Designing a nanobody against a bacterial cyclase

The target is a bacterial cyclase: MNQYVSVTVWKWSEPLDWVKMQEEQAGYMKDAPKGTTVRWFQIDEKTHGSVLTFASKEVYDNMKAEVDEHRSTQTACELIHVHEGVVKAESWAQACDHGH

The starting nanobody, numbered sequentially along its chain: DVQLVESGGGLVHPGGSLRLSCAASGRTDDLGVMGWFRQAPGKDREFVAAIYLGSGRTYYADSVQGRFTISRDNDKNSVYLQMNSLKPEDTAVYYCAAKLWGWTVDPEKFYKYWGRGTQVTVSS

This is the structural model for those sequences.
Amino acid sequence: MNQYVSVTVWKWSEPLDWVKMQEEQAGYMKDAPKGTTVRWFQIDEKTHGSVLTFASKEVYDNMKAEVDEHRSTQTACELIHVHEGVVKAESWAQACDHGH
Amino acid sequence: DVQLVESGGGLVHPGGSLRLSCAASGRTDDLGVMGWFRQAPGKDREFVAAIYLGSGRTYYADSVQGRFTISRDNDKNSVYLQMNSLKPEDTAVYYCAAKLWGWTVDPEKFYKYWGRGTQVTVSS
């Protein structure tokens, strides 16, 4: 099944506290569904982005109501952008196969 | 694609104990949270307890804290609810429920899979 990606951008009322943010992310991911990944990145002092990937759109659809509620109830930050979609193409730089 | 089957309900006197079991089958590898809800006659269904299957972290409703214990056996795809010091107000149909993941465990609207329920009656 193709992976599903949710990309979001968040604006904070205070400068980003990456120590606290990393702790919260690790907590959430401890029990995430198999195949879920997340990367948070800094855009500026008060803005971060998130790339959240689920193993499939079916996995995301099963969680969508809770994802939407979680995003809408944040008080320290505001959701600015949401872009979501099915992964249709994916590539990696390949190491040489060592099957000598 | 996930089926939940409860067992272990019954009739017990106040102060007694019961152990409920919930066995999950089907596509269980994706389950992240399992829990118990209950519905007493004439009342809304309410959260009782939940466990994160990966970490083993547990959560309890205030009304059962200290009396009920949720546990898991991942090898058997099962969760258990040990109910001690039972009171007449614990009388209800108990439902096993499961979902993939979440920030909270107590809103029933986020649980996708549900069992048929098992009756627990606490009567003198």

Every structure and outcome here comes from a model's prediction, and none from an experiment.

1. Against the target, the K99G form is predicted to perform worse than the starting nanobody, which remains our working design. The binder's Lys99, in CDR3, makes a salt bridge with Glu66 on a target helix. Glycine has no side chain to offer, and the variant cannot be placed reliably, so that charge pair probably helps position the loop.

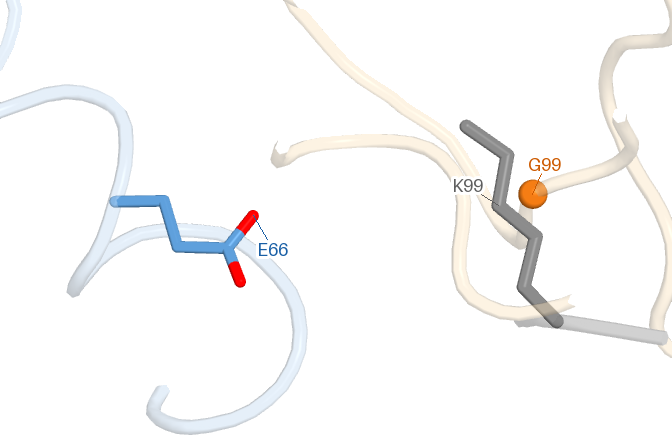
K99G beside target Glu66, with the old side chain in gray, the new one in orange and target residues in blue. These views use one predicted model apiece and draw its polar contacts as dashes; the text counts only contacts that most of the models share.

2. It seems from the modelling that the G54L variant binds more strongly than the working design. Gly54, in CDR2, only grazes the target's Asp31, whereas leucine rests against it, and the binder's Arg57 gains a salt bridge to the same aspartate. The added bulk plausibly fills a gap and settles the loop. We carry Leu54 forward.

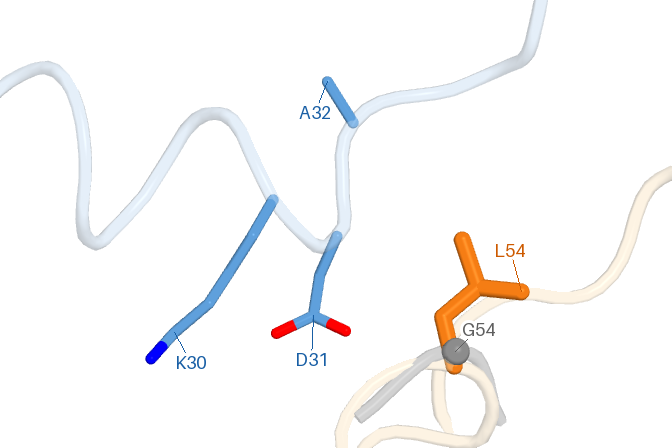
G54L with target Lys30, Asp31 and Ala32.

3. Here's my read on R57M: probably a large loss in predicted affinity. Methionine is neutral, so it cannot keep the salt bridge that this CDR2 arginine has just made with target Asp31, and no convincing binding arrangement emerges. In this design, the loop appears to lean on that bridge. Arg57 stays.

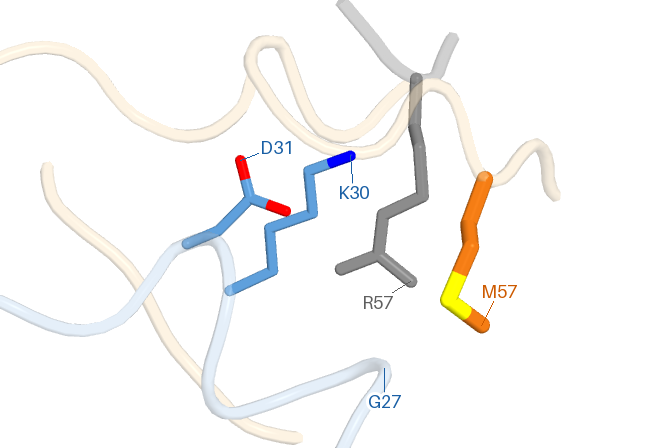
R57M with target Gly27, Lys30 and Asp31.

4. The T104V form is expected to perform worse than the working design, so we set it aside. Thr104, in CDR3, hydrogen bonds through its backbone to target Glu66. Valine is about the same size and could in principle keep that bond, yet the variant's placement becomes uncertain. The contacts don't tell us why.

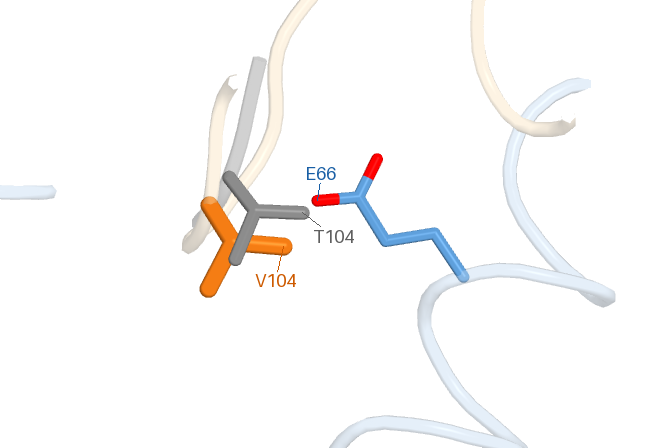
T104V with target Glu66.

5. The L100T variant seems, by prediction, to bind less strongly than the working design. Leu100, in CDR3, lies against the target's Pro33 and Met63, both nonpolar. The shorter, more polar threonine only brushes Met63. That lost contact may be the cost, with nothing gained in return, and we keep leucine.

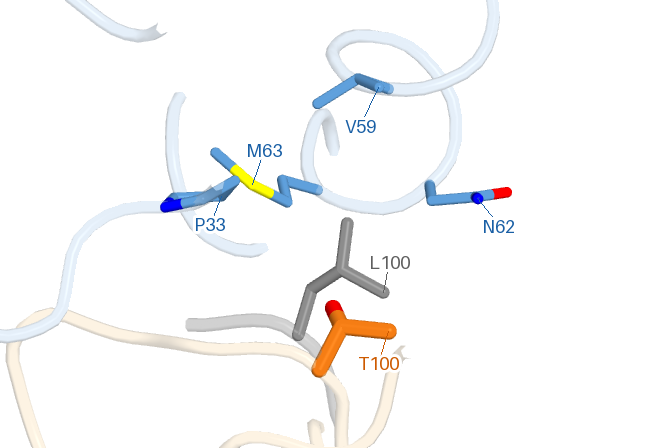
L100T with target Pro33, Val59, Asn62 and Met63.

6. My read on L100R, T104V and P107N together: probably a gain in predicted affinity. Arg100 gives up leucine's contacts and finds no lasting partner. Val104 keeps the backbone bond to target Glu66 and also nestles against Glu66, Glu69 and His70. Asn107, replacing a proline with no steady contact, touches and hydrogen bonds to Glu69.

The rest of the binder adjusts too. Leu53 and Leu54 gain backbone bonds to target Asp31, and Leu54 reaches Lys30. Arg57 loses its salt bridge, while Trp103 loses its packing against Glu66 and a hydrogen bond to His70. A broader hold on the helix around Glu69 may outweigh those losses, but no single change can take the credit, and valine alone was a setback. All three go forward.

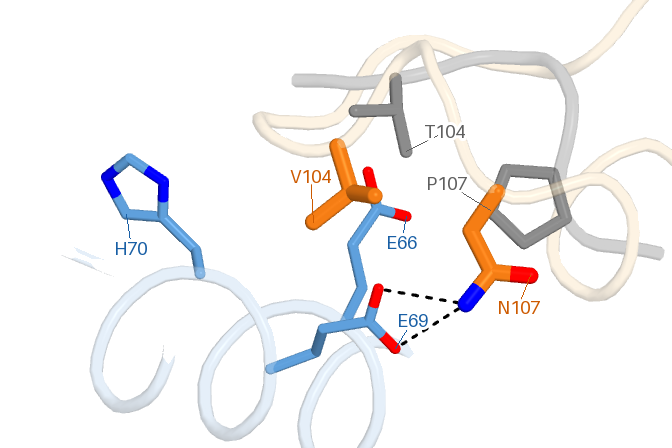
T104V and P107N with target Glu66, Glu69 and His70.

7. Against the target, the form combining Y52R, R57V and F110L is computed to perform far worse than the working design. In CDR2, Tyr52 lies against target Tyr28 and Asp31, while Arg57 now hydrogen bonds to the backbone of Glu23 and touches Glu24 and Gly27. In CDR3, Phe110 covers target Ala65, Glu66 and Glu69. With two rings gone and the arginine shortened to valine, the model finds no dependable fit. We can't divide the blame from this variant, and we keep none of the changes.

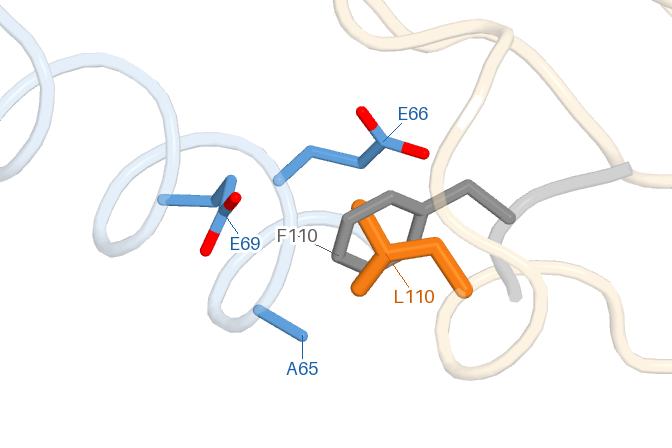
F110L with target Ala65, Glu66 and Glu69.

8. It seems the N107F variant binds far less strongly than the working design, as modelled. Asparagine's small amide hydrogen bonds to target Glu69. Phenylalanine would put a bulky, nonpolar ring beside that charge with no such bond to offer, which may be why the complex is no longer well defined. Asn107 stays.

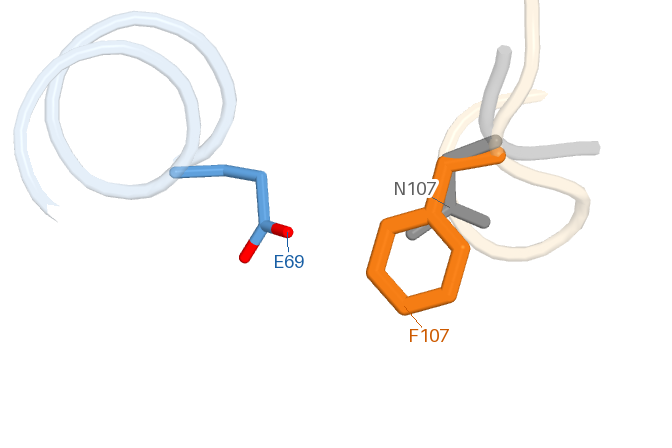
N107F with target Glu69.

9. Here's my read on W101M: probably a steep fall in predicted affinity. Trp101, in CDR3, fits among the target's Tyr28, Met29, Asp31, Ala32, Pro33 and Met63, and hydrogen bonds to the backbone of Tyr28. Methionine is hydrophobic too, but has neither the broad ring nor its hydrogen bond donor, and the variant has no clear seat on the target. The tryptophan looks like an anchor, and we retain it.

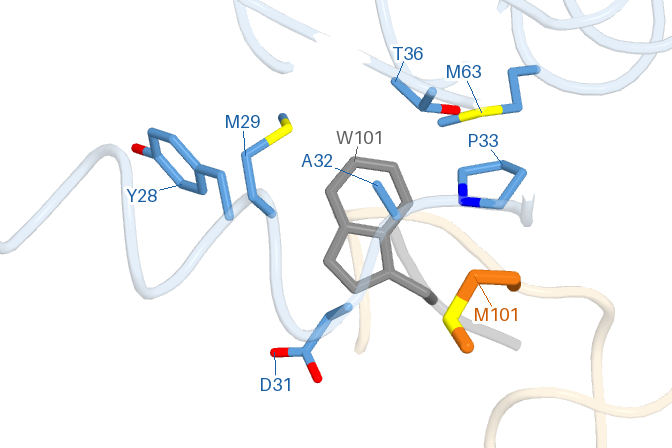
W101M with target Tyr28, Met29, Asp31, Ala32, Pro33, Thr36 and Met63.

10. The S55D form is predicted to perform far worse than the working design. Ser55, in CDR2, hydrogen bonds to the backbone of target Gly27, touches Lys30, and bonds to Asp31 through both backbone and side chain. Aspartate would swap a hydroxyl donor for a negative charge next to Asp31, so repulsion is a likely reason that no reliable complex appears. We keep serine.

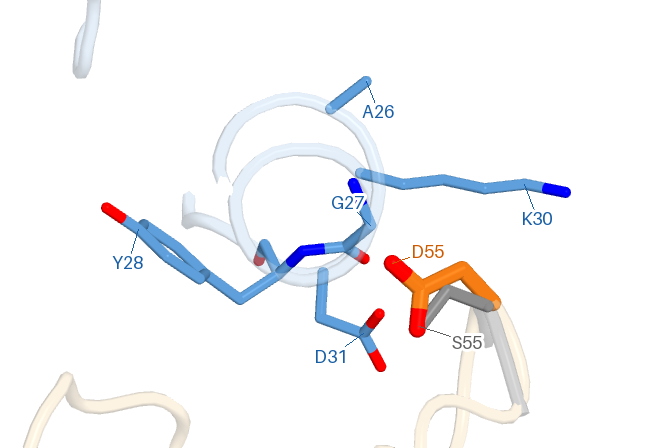
S55D laid onto the earlier design's pose, with target Ala26, Gly27, Tyr28, Lys30 and Asp31.

11. The G32V variant seems to bind much more weakly than the working design in the prediction, and is dropped. The binder's Gly32, in CDR1, makes only glancing contact with target Asp31, and with valine the placement becomes doubtful. So faint a contact explains little, though a branched side chain might crowd its neighbours or restrict the backbone.

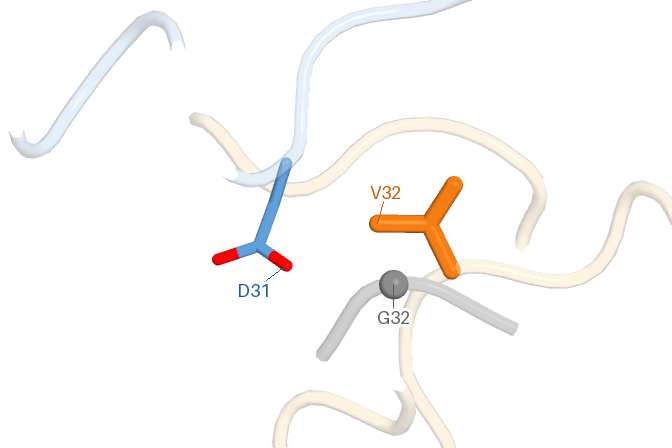
G32V with target Asp31.

12. My read on R57M, made this time on the current working design: probably a gain in predicted affinity. Arginine's bond to the backbone of target Glu23 and its contact with Glu24 go. Methionine lies against Gly27 and Tyr28, a good surface for a flexible nonpolar chain, and the binder's Trp101 now also reaches target Thr36. Why does this differ from variant 3? There the change removed a salt bridge to Asp31. Here that bridge is already gone, and CDR2 has gained backbone bonds to Asp31, so the charge is presumably dispensable. Met57 joins the working design.

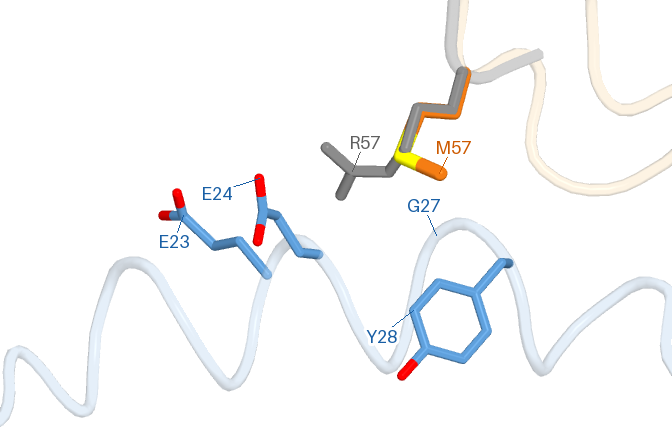
R57M with target Glu23, Glu24, Gly27 and Tyr28.

13. Against the target, the G102L form is expected to perform far worse than the working design. Gly102 sits between the two CDR3 tryptophans and just skims target Met63 and Glu66. With leucine, the model cannot settle on a binding position. There is probably no room for a side chain here, or the loop needs glycine's flexibility, so glycine stays.

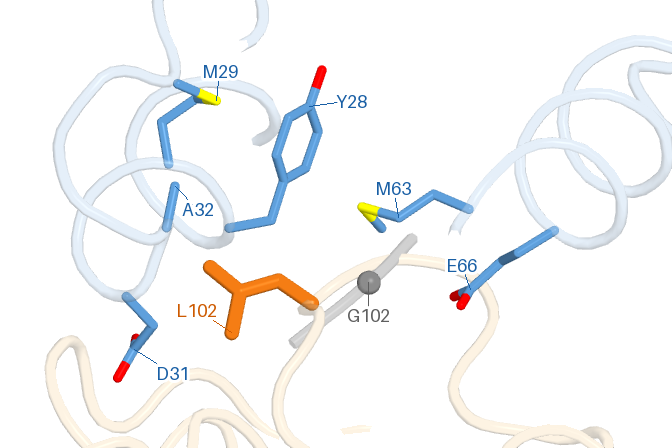
G102L laid onto the earlier design's pose, with target Tyr28, Met29, Asp31, Ala32, Met63 and Glu66.

14. It seems that the K112A variant has weaker computed binding than the working design. Neither lysine nor alanine at this CDR3 position holds a steady contact with the target, and the binder's Tyr59 actually gains a hydrogen bond to target Glu24. The contacts leave this loss unexplained. We keep Lys112.

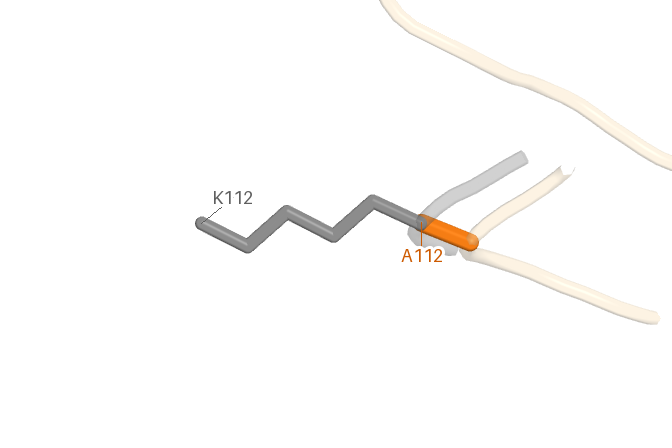
K112A, with no target residue close enough to be drawn.

15. Here's my read on F110L by itself: probably a large loss in predicted affinity. Phenylalanine spreads over target Ala65, Glu66 and Glu69, while the leucine variant yields no trustworthy arrangement. A smaller, branched side chain presumably covers this helix face less well than a flat ring. This change alone could account for the result of variant 7, although that doesn't clear the other two. Phe110 stays.

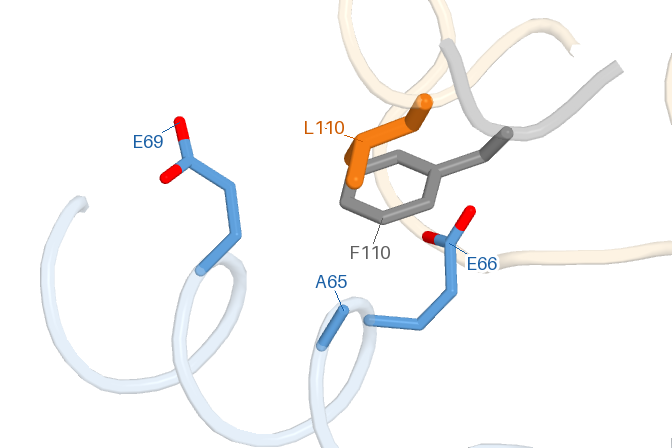
F110L with target Ala65, Glu66 and Glu69.

16. The F110Y form is predicted to perform far worse than the working design. Tyrosine keeps the ring's contacts and adds hydrogen bonds to target Glu69 and the backbone of Ala65. Elsewhere, though, the binder's Ser55 loses its bond to target Gly27, and Trp101 loses touch with Met29 and Thr36. The hydroxyl may shift the whole nanobody, so that local gains come at the anchor's expense. We stay with phenylalanine.

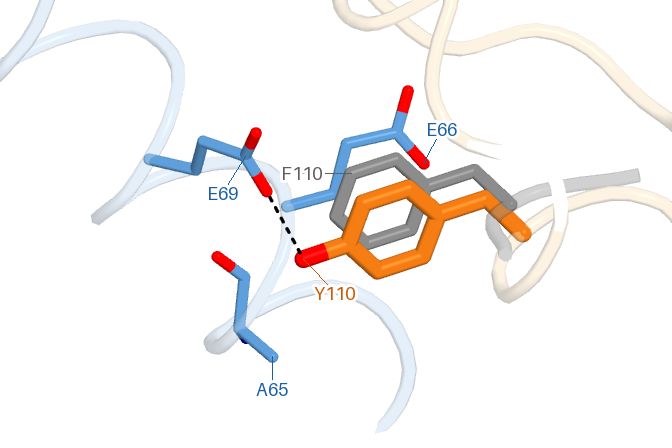
F110Y with target Ala65, Glu66 and Glu69.

17. The L53K variant seems, in the model, to bind far less strongly than the working design, and we leave it behind. A lysine in CDR2 could in principle pair with target Asp31, but like leucine it hardly reaches it. The binder's Tyr59 gains a hydrogen bond to target Tyr28, while Ser55 again loses Gly27 and Trp101 loses Met29 and Thr36. Leucine may support the loop shape that those contacts need.

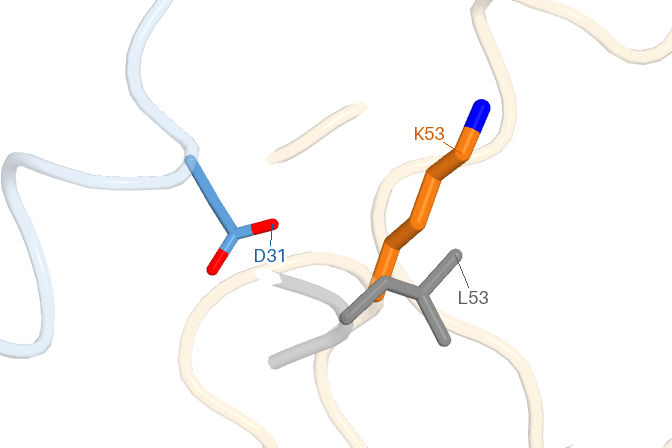
L53K with target Asp31.

The best design overall is variant 12, carrying G54L, R57M, L100R, T104V and P107N. It is predicted to be far better than the start, with moderate confidence in its interface.

Its sequence is: DVQLVESGGGLVHPGGSLRLSCAASGRTDDLGVMGWFRQAPGKDREFVAAIYLLSGMTYYADSVQGRFTISRDNDKNSVYLQMNSLKPEDTAVYYCAAKRWGWVVDNEKFYKYWGRGTQVTVSS

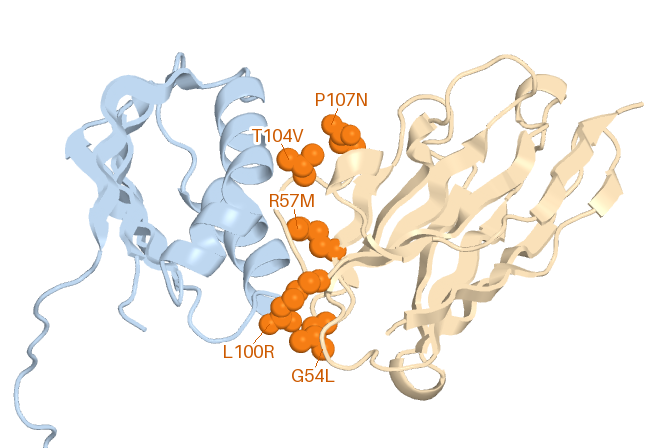
The final complex, with the target in pale blue, the binder in pale orange and side chains that differ from the start as orange spheres.

So what does this target want? The predictions favor an aromatic core in CDR3. Trp101 sits against the target's Tyr28 to Pro33 stretch, Thr36 and Met63. Trp103, never changed here, contacts target Tyr28, Leu52, Phe54, Met63, Val67 and His70, and a glycine is preferred between the two tryptophans.

Along the target helix bearing Glu66 and Glu69, the modelled interface pairs those acids with the binder's Lys99 and Lys109, respectively. It also uses a small polar Asn107, a compact Val104 and the plain ring of Phe110. Val104 and Arg100, which ends up touching target Pro33, are supported only as part of a combined change. The binder's Asp106 remains near Glu69, a possible repulsion left untested.

Around target Gly27 to Asp31, the predictions favor Tyr52's ring, nonpolar Leu54, a small hydrogen bond donor at Ser55, and Met57 once the salt bridge from that position is gone.

They disfavor an acid beside target Asp31, bulk at binder positions 32, 102 and 107, smaller replacements for Trp101 or Phe110, and new hydrogen bonds that come with lost Ser55 and Trp101 contacts. They also favor keeping Leu53 and Lys112, though neither makes much direct contact with the target.